# Nanobody edits against a Saccharopolyspora GAF domain-containing protein

Target: MAAVVDCSALLRAAAPEAASAGVVVVTGGEPDLRCCTDRRARQLDLVQFLLGSGPCVEAARGCTARANTTEIRTHWPDFALCARTLHVHSFLCAPLLLDDEVVATLDLYGDRSYAFDRIDEHRMAGLAGAATAALRRGAAPLAPPRRRRTLR

Starting nanobody (the binder), numbered sequentially: QVQLVETGGGLVQAGGSLRLSCAASGNINSSSTMGWYRQAPGKQRELVAAIRNKTGIFYADSVQGRFTISRDNAKNAVYLQMNSLTPEDTAVYFCNARPYDGRIFEPKDAYWGQGTQVTVSS

Here is the predicted structure of the unmutated complex.
Amino acid sequence: MAAVVDCSALLRAAAPEAASAGVVVVTGGEPDLRCCTDRRARQLDLVQFLLGSGPCVEAARGCTARANTTEIRTHWPDFALCARTLHVHSFLCAPLLLDDEVVATLDLYGDRSYAFDRIDEHRMAGLAGAATAALRRGAAPLAPPRRRRTLR
Amino acid sequence: QVQLVETGGGLVQAGGSLRLSCAASGNINSSSTMGWYRQAPGKQRELVAAIRNKTGIFYADSVQGRFTISRDNAKNAVYLQMNSLTPEDTAVYFCNARPYDGRIFEPKDAYWGQGTQVTVSS
Repeated sequence: MAAVVDCSALLRAAAPEAASAGVVVVTGGEPDLRCCTDRRARQLDLVQFLLGSGPCVEAARGCTARANTTEIRTHWPDFALCARTLHVHSFLCAPLLLDDEVVATLDLYGDRSYAFDRIDEHRMAGLAGAATAALRRGAAPLAPPRRRRTLR
Repeated sequence: QVQLVETGGGLVQAGGSLRLSCAASGNINSSSTMGWYRQAPGKQRELVAAIRNKTGIFYADSVQGRFTISRDNAKNAVYLQMNSLTPEDTAVYFCNARPYDGRIFEPKDAYWGQGTQVTVSS
């Protein structure tokens, strides 16, 4: 993934609370792990989309998801087992929007519970904007989302 | 309506290899996720490997580099080649399928096989 390196430094600088972070482009019908700070972020992003479950999947639907280990175990038990073996204890995943459409997710993973408690909505909007700008600079065209079937 | 049948388990010495196979009956399209889980006695079930397509392949850290998952869509089958086995790989291995109907972001019920025992002796 040649583009991963360019986004990686931006993610590390913008969200130092995150031990691992990633950006997944979701406009092509298959998840595209566009930017990962490390292998842990890649594994966590990939497994959620393979299972169809997890906070990153909620973000792909347009809903910011914040969770610690207890919430993850309750809502996404298969993902929680993977997260535990990778030593991740807090999660913040948010949609990245272009023209009011979700085009990607920003996924933050913390080494400790409550790592993201100080990232309020204002700061999250700034992070989302920076990540979206980085995608535009580093990506081949972000194709407009194709019309999708109604969610069921 | 989907049945999964695992084969290939057995007893093997440490350092040895086994190949697990799982054949699916029923309607599983090429975009579904198929995978292998394992459960040792007294432990929680864990995901070992999953595959959707050539770029959508996941391995647990404990098996990375030793196990290879592959898929044959024409046969509706998924395979797990297990090399360099250690006694810690001893478990019941379960095949799993998660159908996909064009809505990549919706949860789907998983189908499970009955499991096949893998025992690695030292």

All structures and binding outcomes are predictions from modelled interfaces, not measurements.

Step 1. A50R+I57P+R98Y. In CDR2, Ala50 grazes target Leu50, and Ile57 grazes target Leu46 and Leu50. Arg98 in CDR3 rests on target Leu51 and forms a salt bridge with target Asp78. The probable effect is a large impairment. No reliable binding mode emerges, and the cause cannot be assigned to one edit. The starting sequence remains the working design.

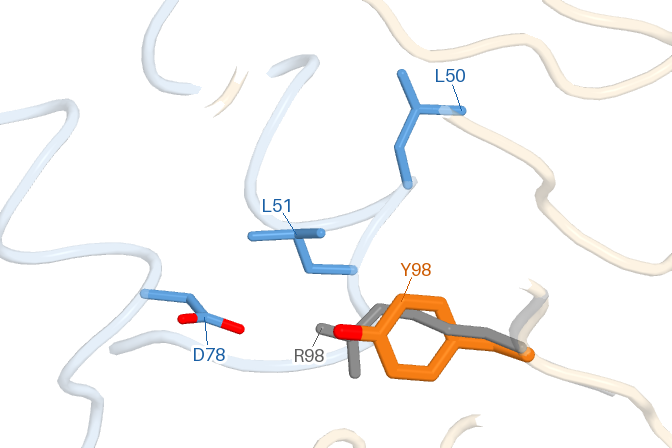
R98Y overlaid on the earlier pose near target Leu50, Leu51 and Asp78, with the old side chain gray, the new one orange and target residues blue. Each close-up shows one of several predicted models, with close polar atoms joined by dashes; the text goes by what most predictions agree on, which may be fewer bonds.

Step 2. R52V+R98Q+R103Y. Arg52 in CDR2 pairs with target Glu30 and Arg98 with target Asp78, while Arg103 in CDR3 has no lasting contact. In simulations, the variant is predicted to bind far less favorably than the working design and is dropped. Its placement is uncertain, plausibly because neutral side chains cannot preserve either salt bridge.

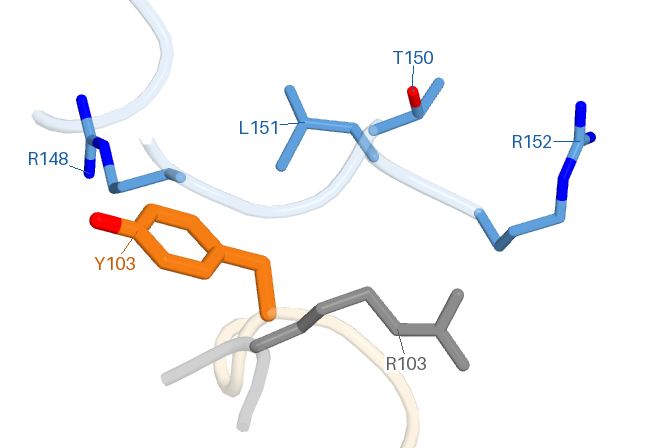
R103Y overlaid on the earlier pose near target Arg148, Thr150, Leu151 and Arg152.

Step 3. I57Y. Ile57 lies at the edge of target Leu46 and Leu50. Should the edit be adopted, the target is expected to be held much more weakly, so Ile57 stays. Tyrosine makes the same marginal contacts, while binder Ile104 leaves target Glu30 and Pro31. These changes do not clearly explain so large a penalty.

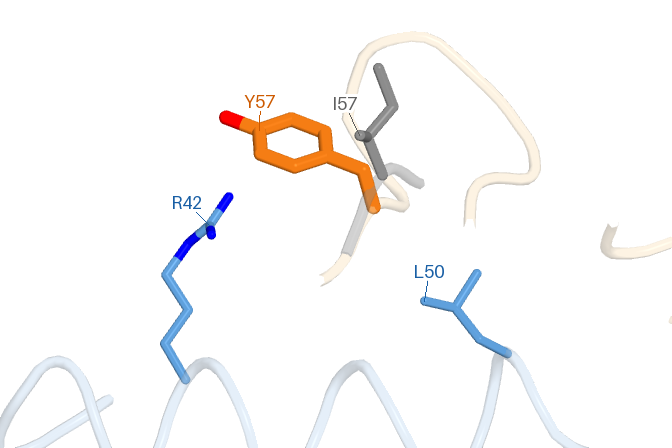
I57Y near target Arg42 and Leu50.

Step 4. N53S+I104T. Asn53 in CDR2 hydrogen-bonds to target Glu30, and Ile104 in CDR3 lies against target Glu30 and Pro31. Versus the working design, the variant is predicted to be the stronger binder, and both edits are carried forward. Neither smaller residue holds a steady contact, leaving the gain unexplained, although the old contacts appear dispensable.

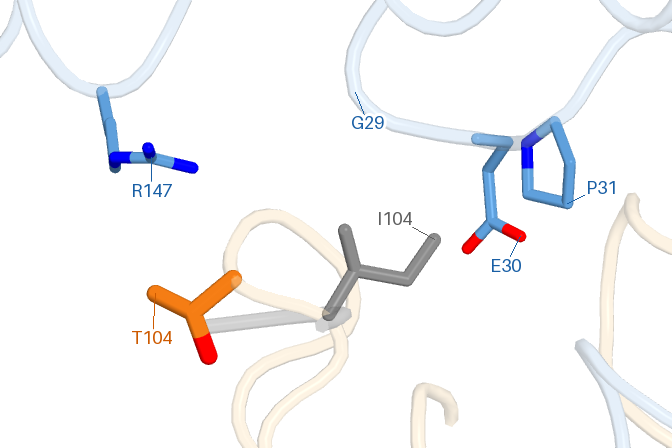
I104T near target Gly29, Glu30, Pro31 and Arg147.

Step 5. I51L+Y100H+F105E. Ile51 in CDR2 brushes target Leu50. In CDR3, Tyr100 brushes target Phe49, and Phe105 covers target Val26, Pro31 and Phe49. Taken together, the edits appear binding-neutral in the model and are not kept. The residues at binder positions 51 and 100 remain peripheral. Glu105 still meets target Pro31 and Phe49, and its backbone bonds to target Arg61, but binder Glu106 loses its salt bridge to that arginine. Gains and losses may cancel.

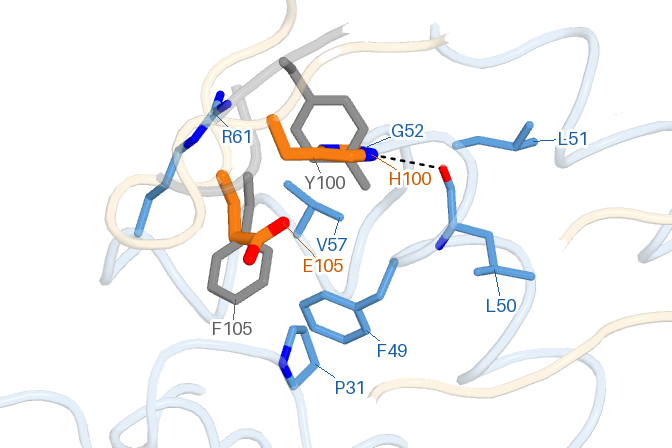
F105E and Y100H near target Pro31, Phe49, Leu50, Gly52 and Arg61.

Step 6. G56P+Y59R+Y100L. In CDR2, Gly56 skims target Leu46 and Leu50, and the Tyr59 backbone bonds to target Gln43. Tyr100 skims target Phe49. The edits are predicted to destabilize the complex greatly and are discarded. The binder shifts, placing Leu100 on target Glu30. Pro56 has no steady contact, and binder Arg59 loses the backbone bond. Also broken are the links from binder Thr33 to the target Leu50 backbone and from binder Asp61 to target Arg39. Proline may distort CDR2, though it is not tested alone.

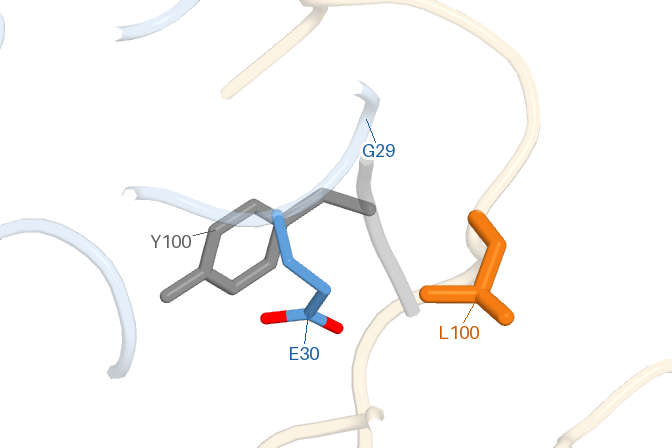
Y100L near target Gly29 and Glu30, with the old binder overlaid on the new pose.

Step 7. T55R+F58Y+F105Y. In CDR2, Thr55 bonds to target Glu30 and touches target Leu50, while Phe58 sits on target Gln43, Leu46 and Val47. Phe105 covers target Val26, Pro31 and Phe49. The result is a probable wash, and the working design stands. Arg55 hardly reaches target Glu30, and Tyr58 keeps the old contacts. Tyr105 packs against target Val26, Phe49 and Ala60 and bonds to the Val26 backbone. Retaining both rings likely preserves the fit.

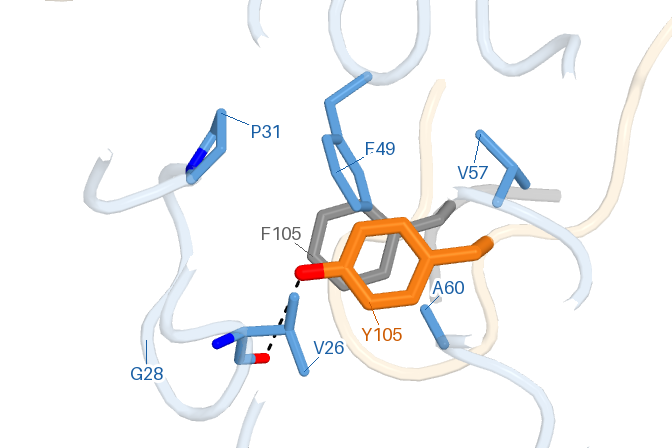
F105Y near target Val26, Pro31, Phe49 and Ala60.

Step 8. Y59F+R98F+F105V. Tyr59 bonds through its backbone to target Gln43, Arg98 engages target Leu51 and Asp78, and Phe105 covers the patch around target Phe49. The variant is computed to bind far less favorably and is set aside. The binder moves, although Phe59 keeps the backbone bond. Phe98 touches both of arginine's partners but cannot form a salt bridge, and Val105 has no stable contact. Lost charge pairing and lost packing may both contribute.

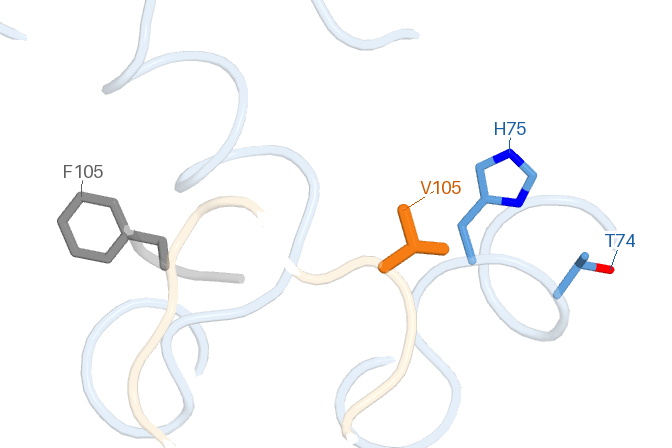
F105V near target Thr74 and His75, with the old binder overlaid on the new pose.

Step 9. Y100L. Tyr100 makes only glancing contact with target Phe49. With this edit, the target is expected to be held more tightly, and Leu100 joins the working design. It lightly touches target Phe49, Leu50, Leu51 and Gly52. Binder Ser53 gains a hydrogen bond to target Glu30, and binder Arg52 switches its bond from the target backbone at Phe49 to Gly29. Leucine may suit this nonpolar edge better, and the loss in step 6 likely involves the accompanying edits.

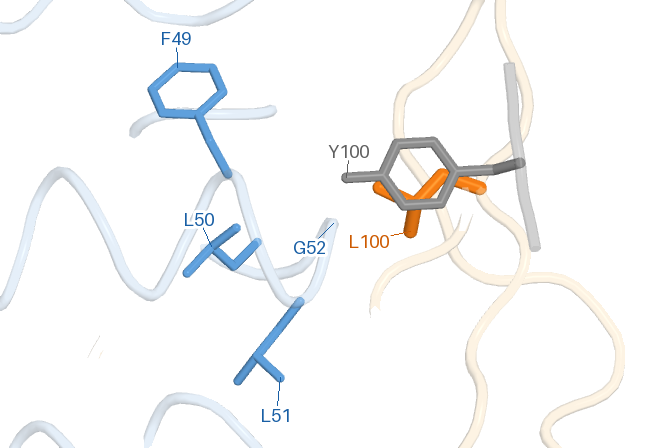
Y100L near target Phe49, Leu50, Leu51 and Gly52.

Step 10. S53T+R98W. Ser53 bonds to target Glu30, and Arg98 spans target Leu51 and Asp78. The variant is predicted to be a much weaker binder than the working design and is not retained. Thr53 loses the hydrogen bond, and Trp98 keeps only the leucine contact. Framework Arg45 of the binder pairs with target Asp78 instead, apparently without compensating.

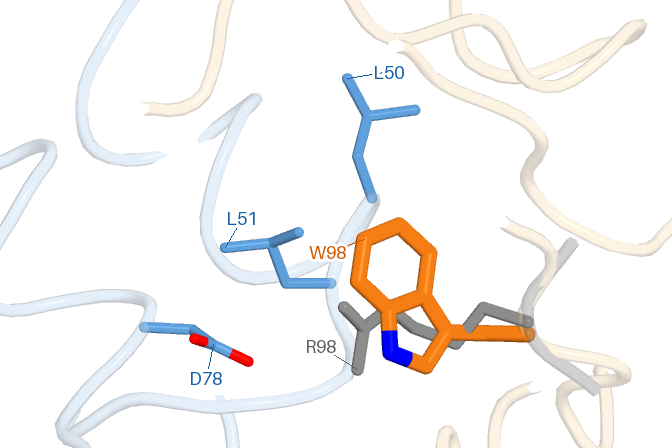
R98W near target Leu50, Leu51 and Asp78.

Step 11. R98W. Arg98 again starts against target Leu51 and Asp78. Taken on its own, the edit appears to disfavor binding strongly in the model, so arginine stays. Tryptophan still packs on target Leu51 but offers the aspartate no positive charge, which likely accounts for much of step 10 as well.

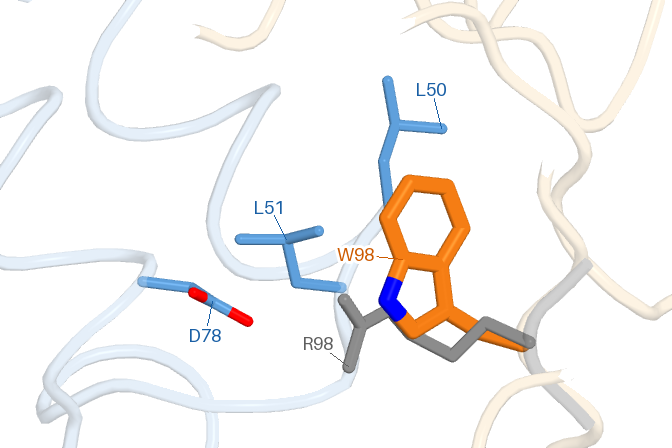
R98W as a single edit near target Leu50, Leu51 and Asp78.

Step 12. R52F+E106Y+P107Y. Arg52 bonds to the target Gly29 backbone and touches target Leu50. In CDR3, Glu106 pairs with target Arg61, and Pro107 rests on target Gly52. The predicted outcome is a greatly destabilized complex, and the edits are dropped. Phe52 spreads across target Glu30, Pro31, Leu46, Phe49 and Leu50, Tyr106 meets target Arg61, and Tyr107 meets target Phe49 and Gly52. However, the binder shifts and Arg98 parts from target Asp78. The added packing seemingly cannot replace the polar links.

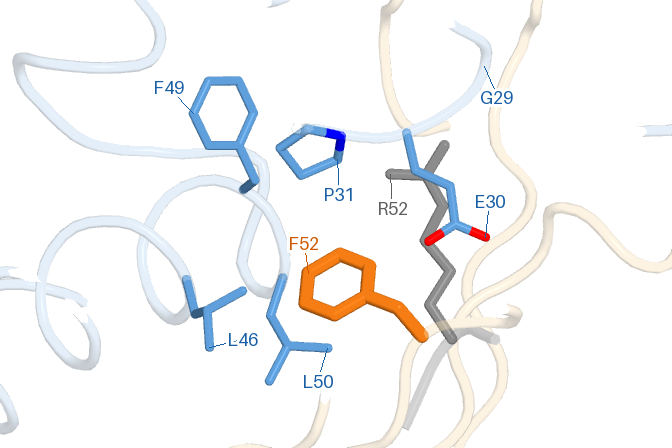
R52F near target Gly29, Glu30, Pro31, Leu46, Phe49 and Leu50.

Step 13. T55G+F58Y+D109Y. Thr55 now only grazes target Glu30, Phe58 sits on target Gln43, Leu46 and Val47, and Asp109 in CDR3 has no regular partner. The effect is a probable impairment, and nothing is kept. Gly55 and Tyr109 make no steady contact, Tyr58 trades target Leu46 for Leu50, and binder Ser53 releases target Glu30. Glycine may loosen the loop, but the edits are not separated.

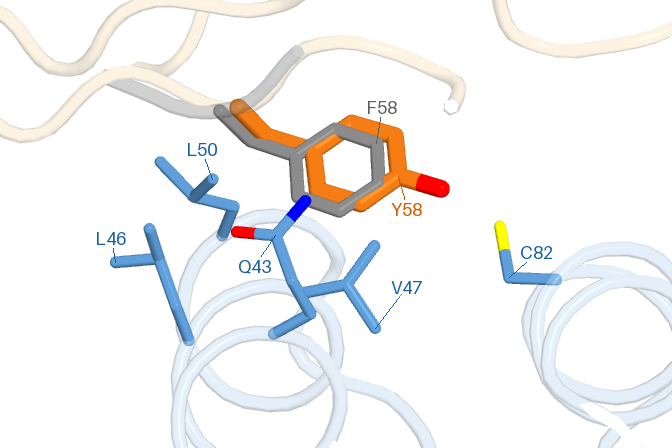
F58Y near target Gln43, Leu46, Val47, Leu50 and Cys82.

Step 14. T33F+R52S. Thr33 in CDR1 touches target Leu50 and bonds to its backbone. Arg52 touches the same leucine and bonds to the target Gly29 backbone. In simulations, the variant is predicted to bind less favorably and is discarded. Phe33 reaches target Glu30, Pro31, Phe49 and Leu50, and Ser52 bonds to target Glu30. The binder is displaced, perhaps by the bulkier ring, breaking polar links to target Arg39, Gln43 and Asp78.

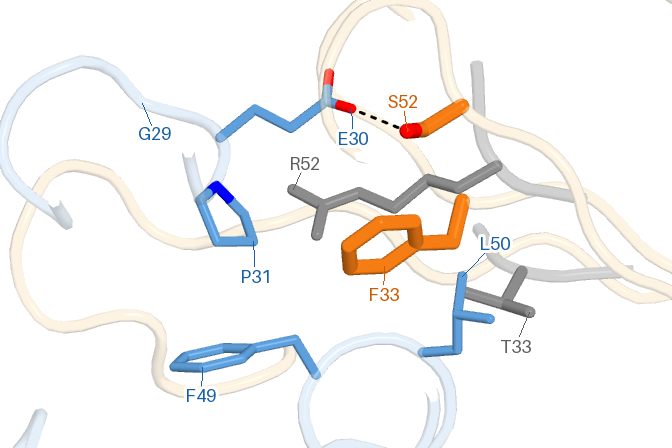
T33F and R52S near target Gly29, Glu30, Pro31, Phe49 and Leu50.

Step 15. R98S. Arg98 lies along target Leu51 and pairs with target Asp78. Should serine be adopted, the target is predicted to be held more weakly, so the working design stands. Ser98 holds neither partner, and binder Glu106 loses its salt bridge to target Arg61. Since small and large neutral replacements both fare worse, charge probably matters here.

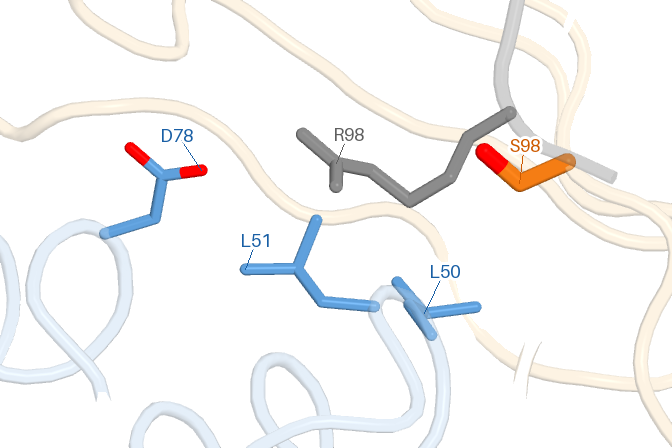
R98S near target Leu50, Leu51 and Asp78.

Step 16. P107G. Pro107 rests on target Gly52. The variant is expected to be about as good a binder as the working design and is not carried forward. Gly107 replaces the packing with a backbone-to-backbone hydrogen bond to the same residue. Glycine has the amide hydrogen that proline lacks, and the exchange may be roughly even.

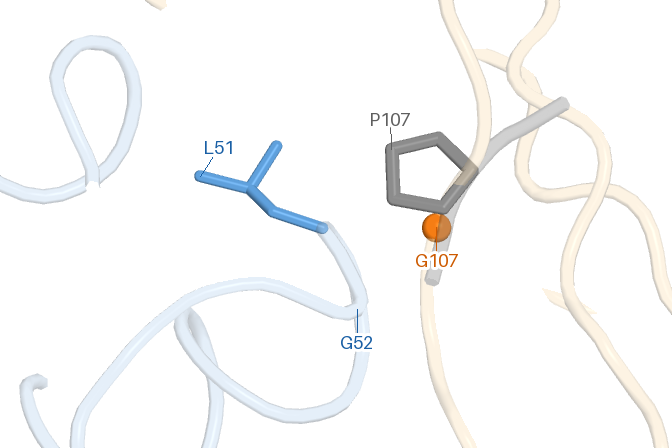
P107G near target Leu51 and Gly52.

Step 17. G56M+F58W+P107V. Gly56 skims target Leu46 and Leu50, Phe58 sits on target Gln43, Leu46 and Val47, and Pro107 touches target Gly52. Together, the edits appear to favor binding in the model and are adopted. Met56 packs against target Pro31, Leu46 and Leu50. Trp58 keeps the old contacts, extends to target Leu50 and Cys82, and hydrogen-bonds to target Gln43. Val107 stays on target Gly52. Fuller coverage of the nonpolar helix face is a plausible reason, though no edit is isolated.

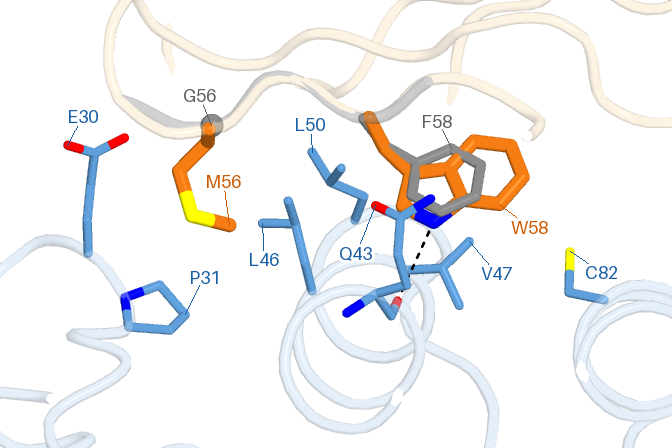
F58W and G56M near target Pro31, Gln43, Leu46, Val47, Leu50 and Cys82.

The best design overall carries N53S+G56M+F58W+Y100L+I104T+P107V and is predicted to bind far better than the start, with a confidently modelled interface.

Final sequence: QVQLVETGGGLVQAGGSLRLSCAASGNINSSSTMGWYRQAPGKQRELVAAIRSKTMIWYADSVQGRFTISRDNAKNAVYLQMNSLTPEDTAVYFCNARPLDGRTFEVKDAYWGQGTQVTVSS

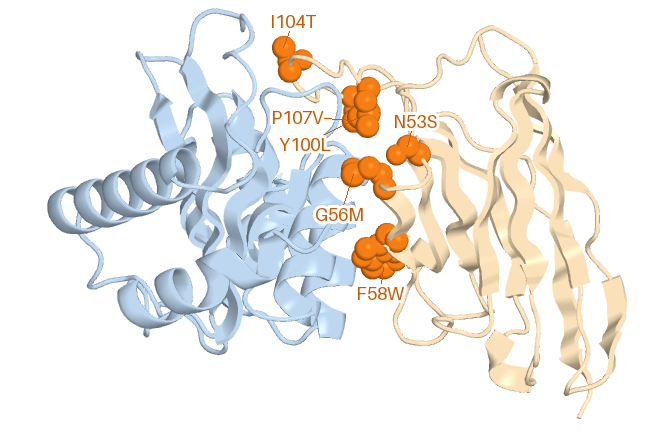
The final complex, with the target pale blue, the binder pale orange and side chains that differ from the start as orange spheres.

The predictions favor nonpolar coverage of the target helix bearing Leu46, Val47, Phe49 and Leu50. On the binder, this means a flexible hydrophobic side chain such as methionine at 56, a large aromatic at 58 and leucine at 100. A ring at 105 covers target Val26, Pro31, Phe49 and Ala60, although glutamate is tolerated there in one combination.

Polar links appear to position this packing. The best supported is binder Arg98 with target Asp78, as every variant replacing that arginine is predicted to bind worse. The favored design also keeps binder Thr33 and Arg52 bonded to the target backbone, Ser53 and Thr55 to target Glu30, the Tyr59 backbone to target Gln43, and Asp61 paired with target Arg39.

The predictions disfavor neutral residues at binder position 98 and tyrosine at 57. Less certainly, because they appear only in combinations, they disfavor proline at 56, valine at 105 and rings at 33 or 52. Extra packing is not favored when it displaces the binder and breaks its polar links.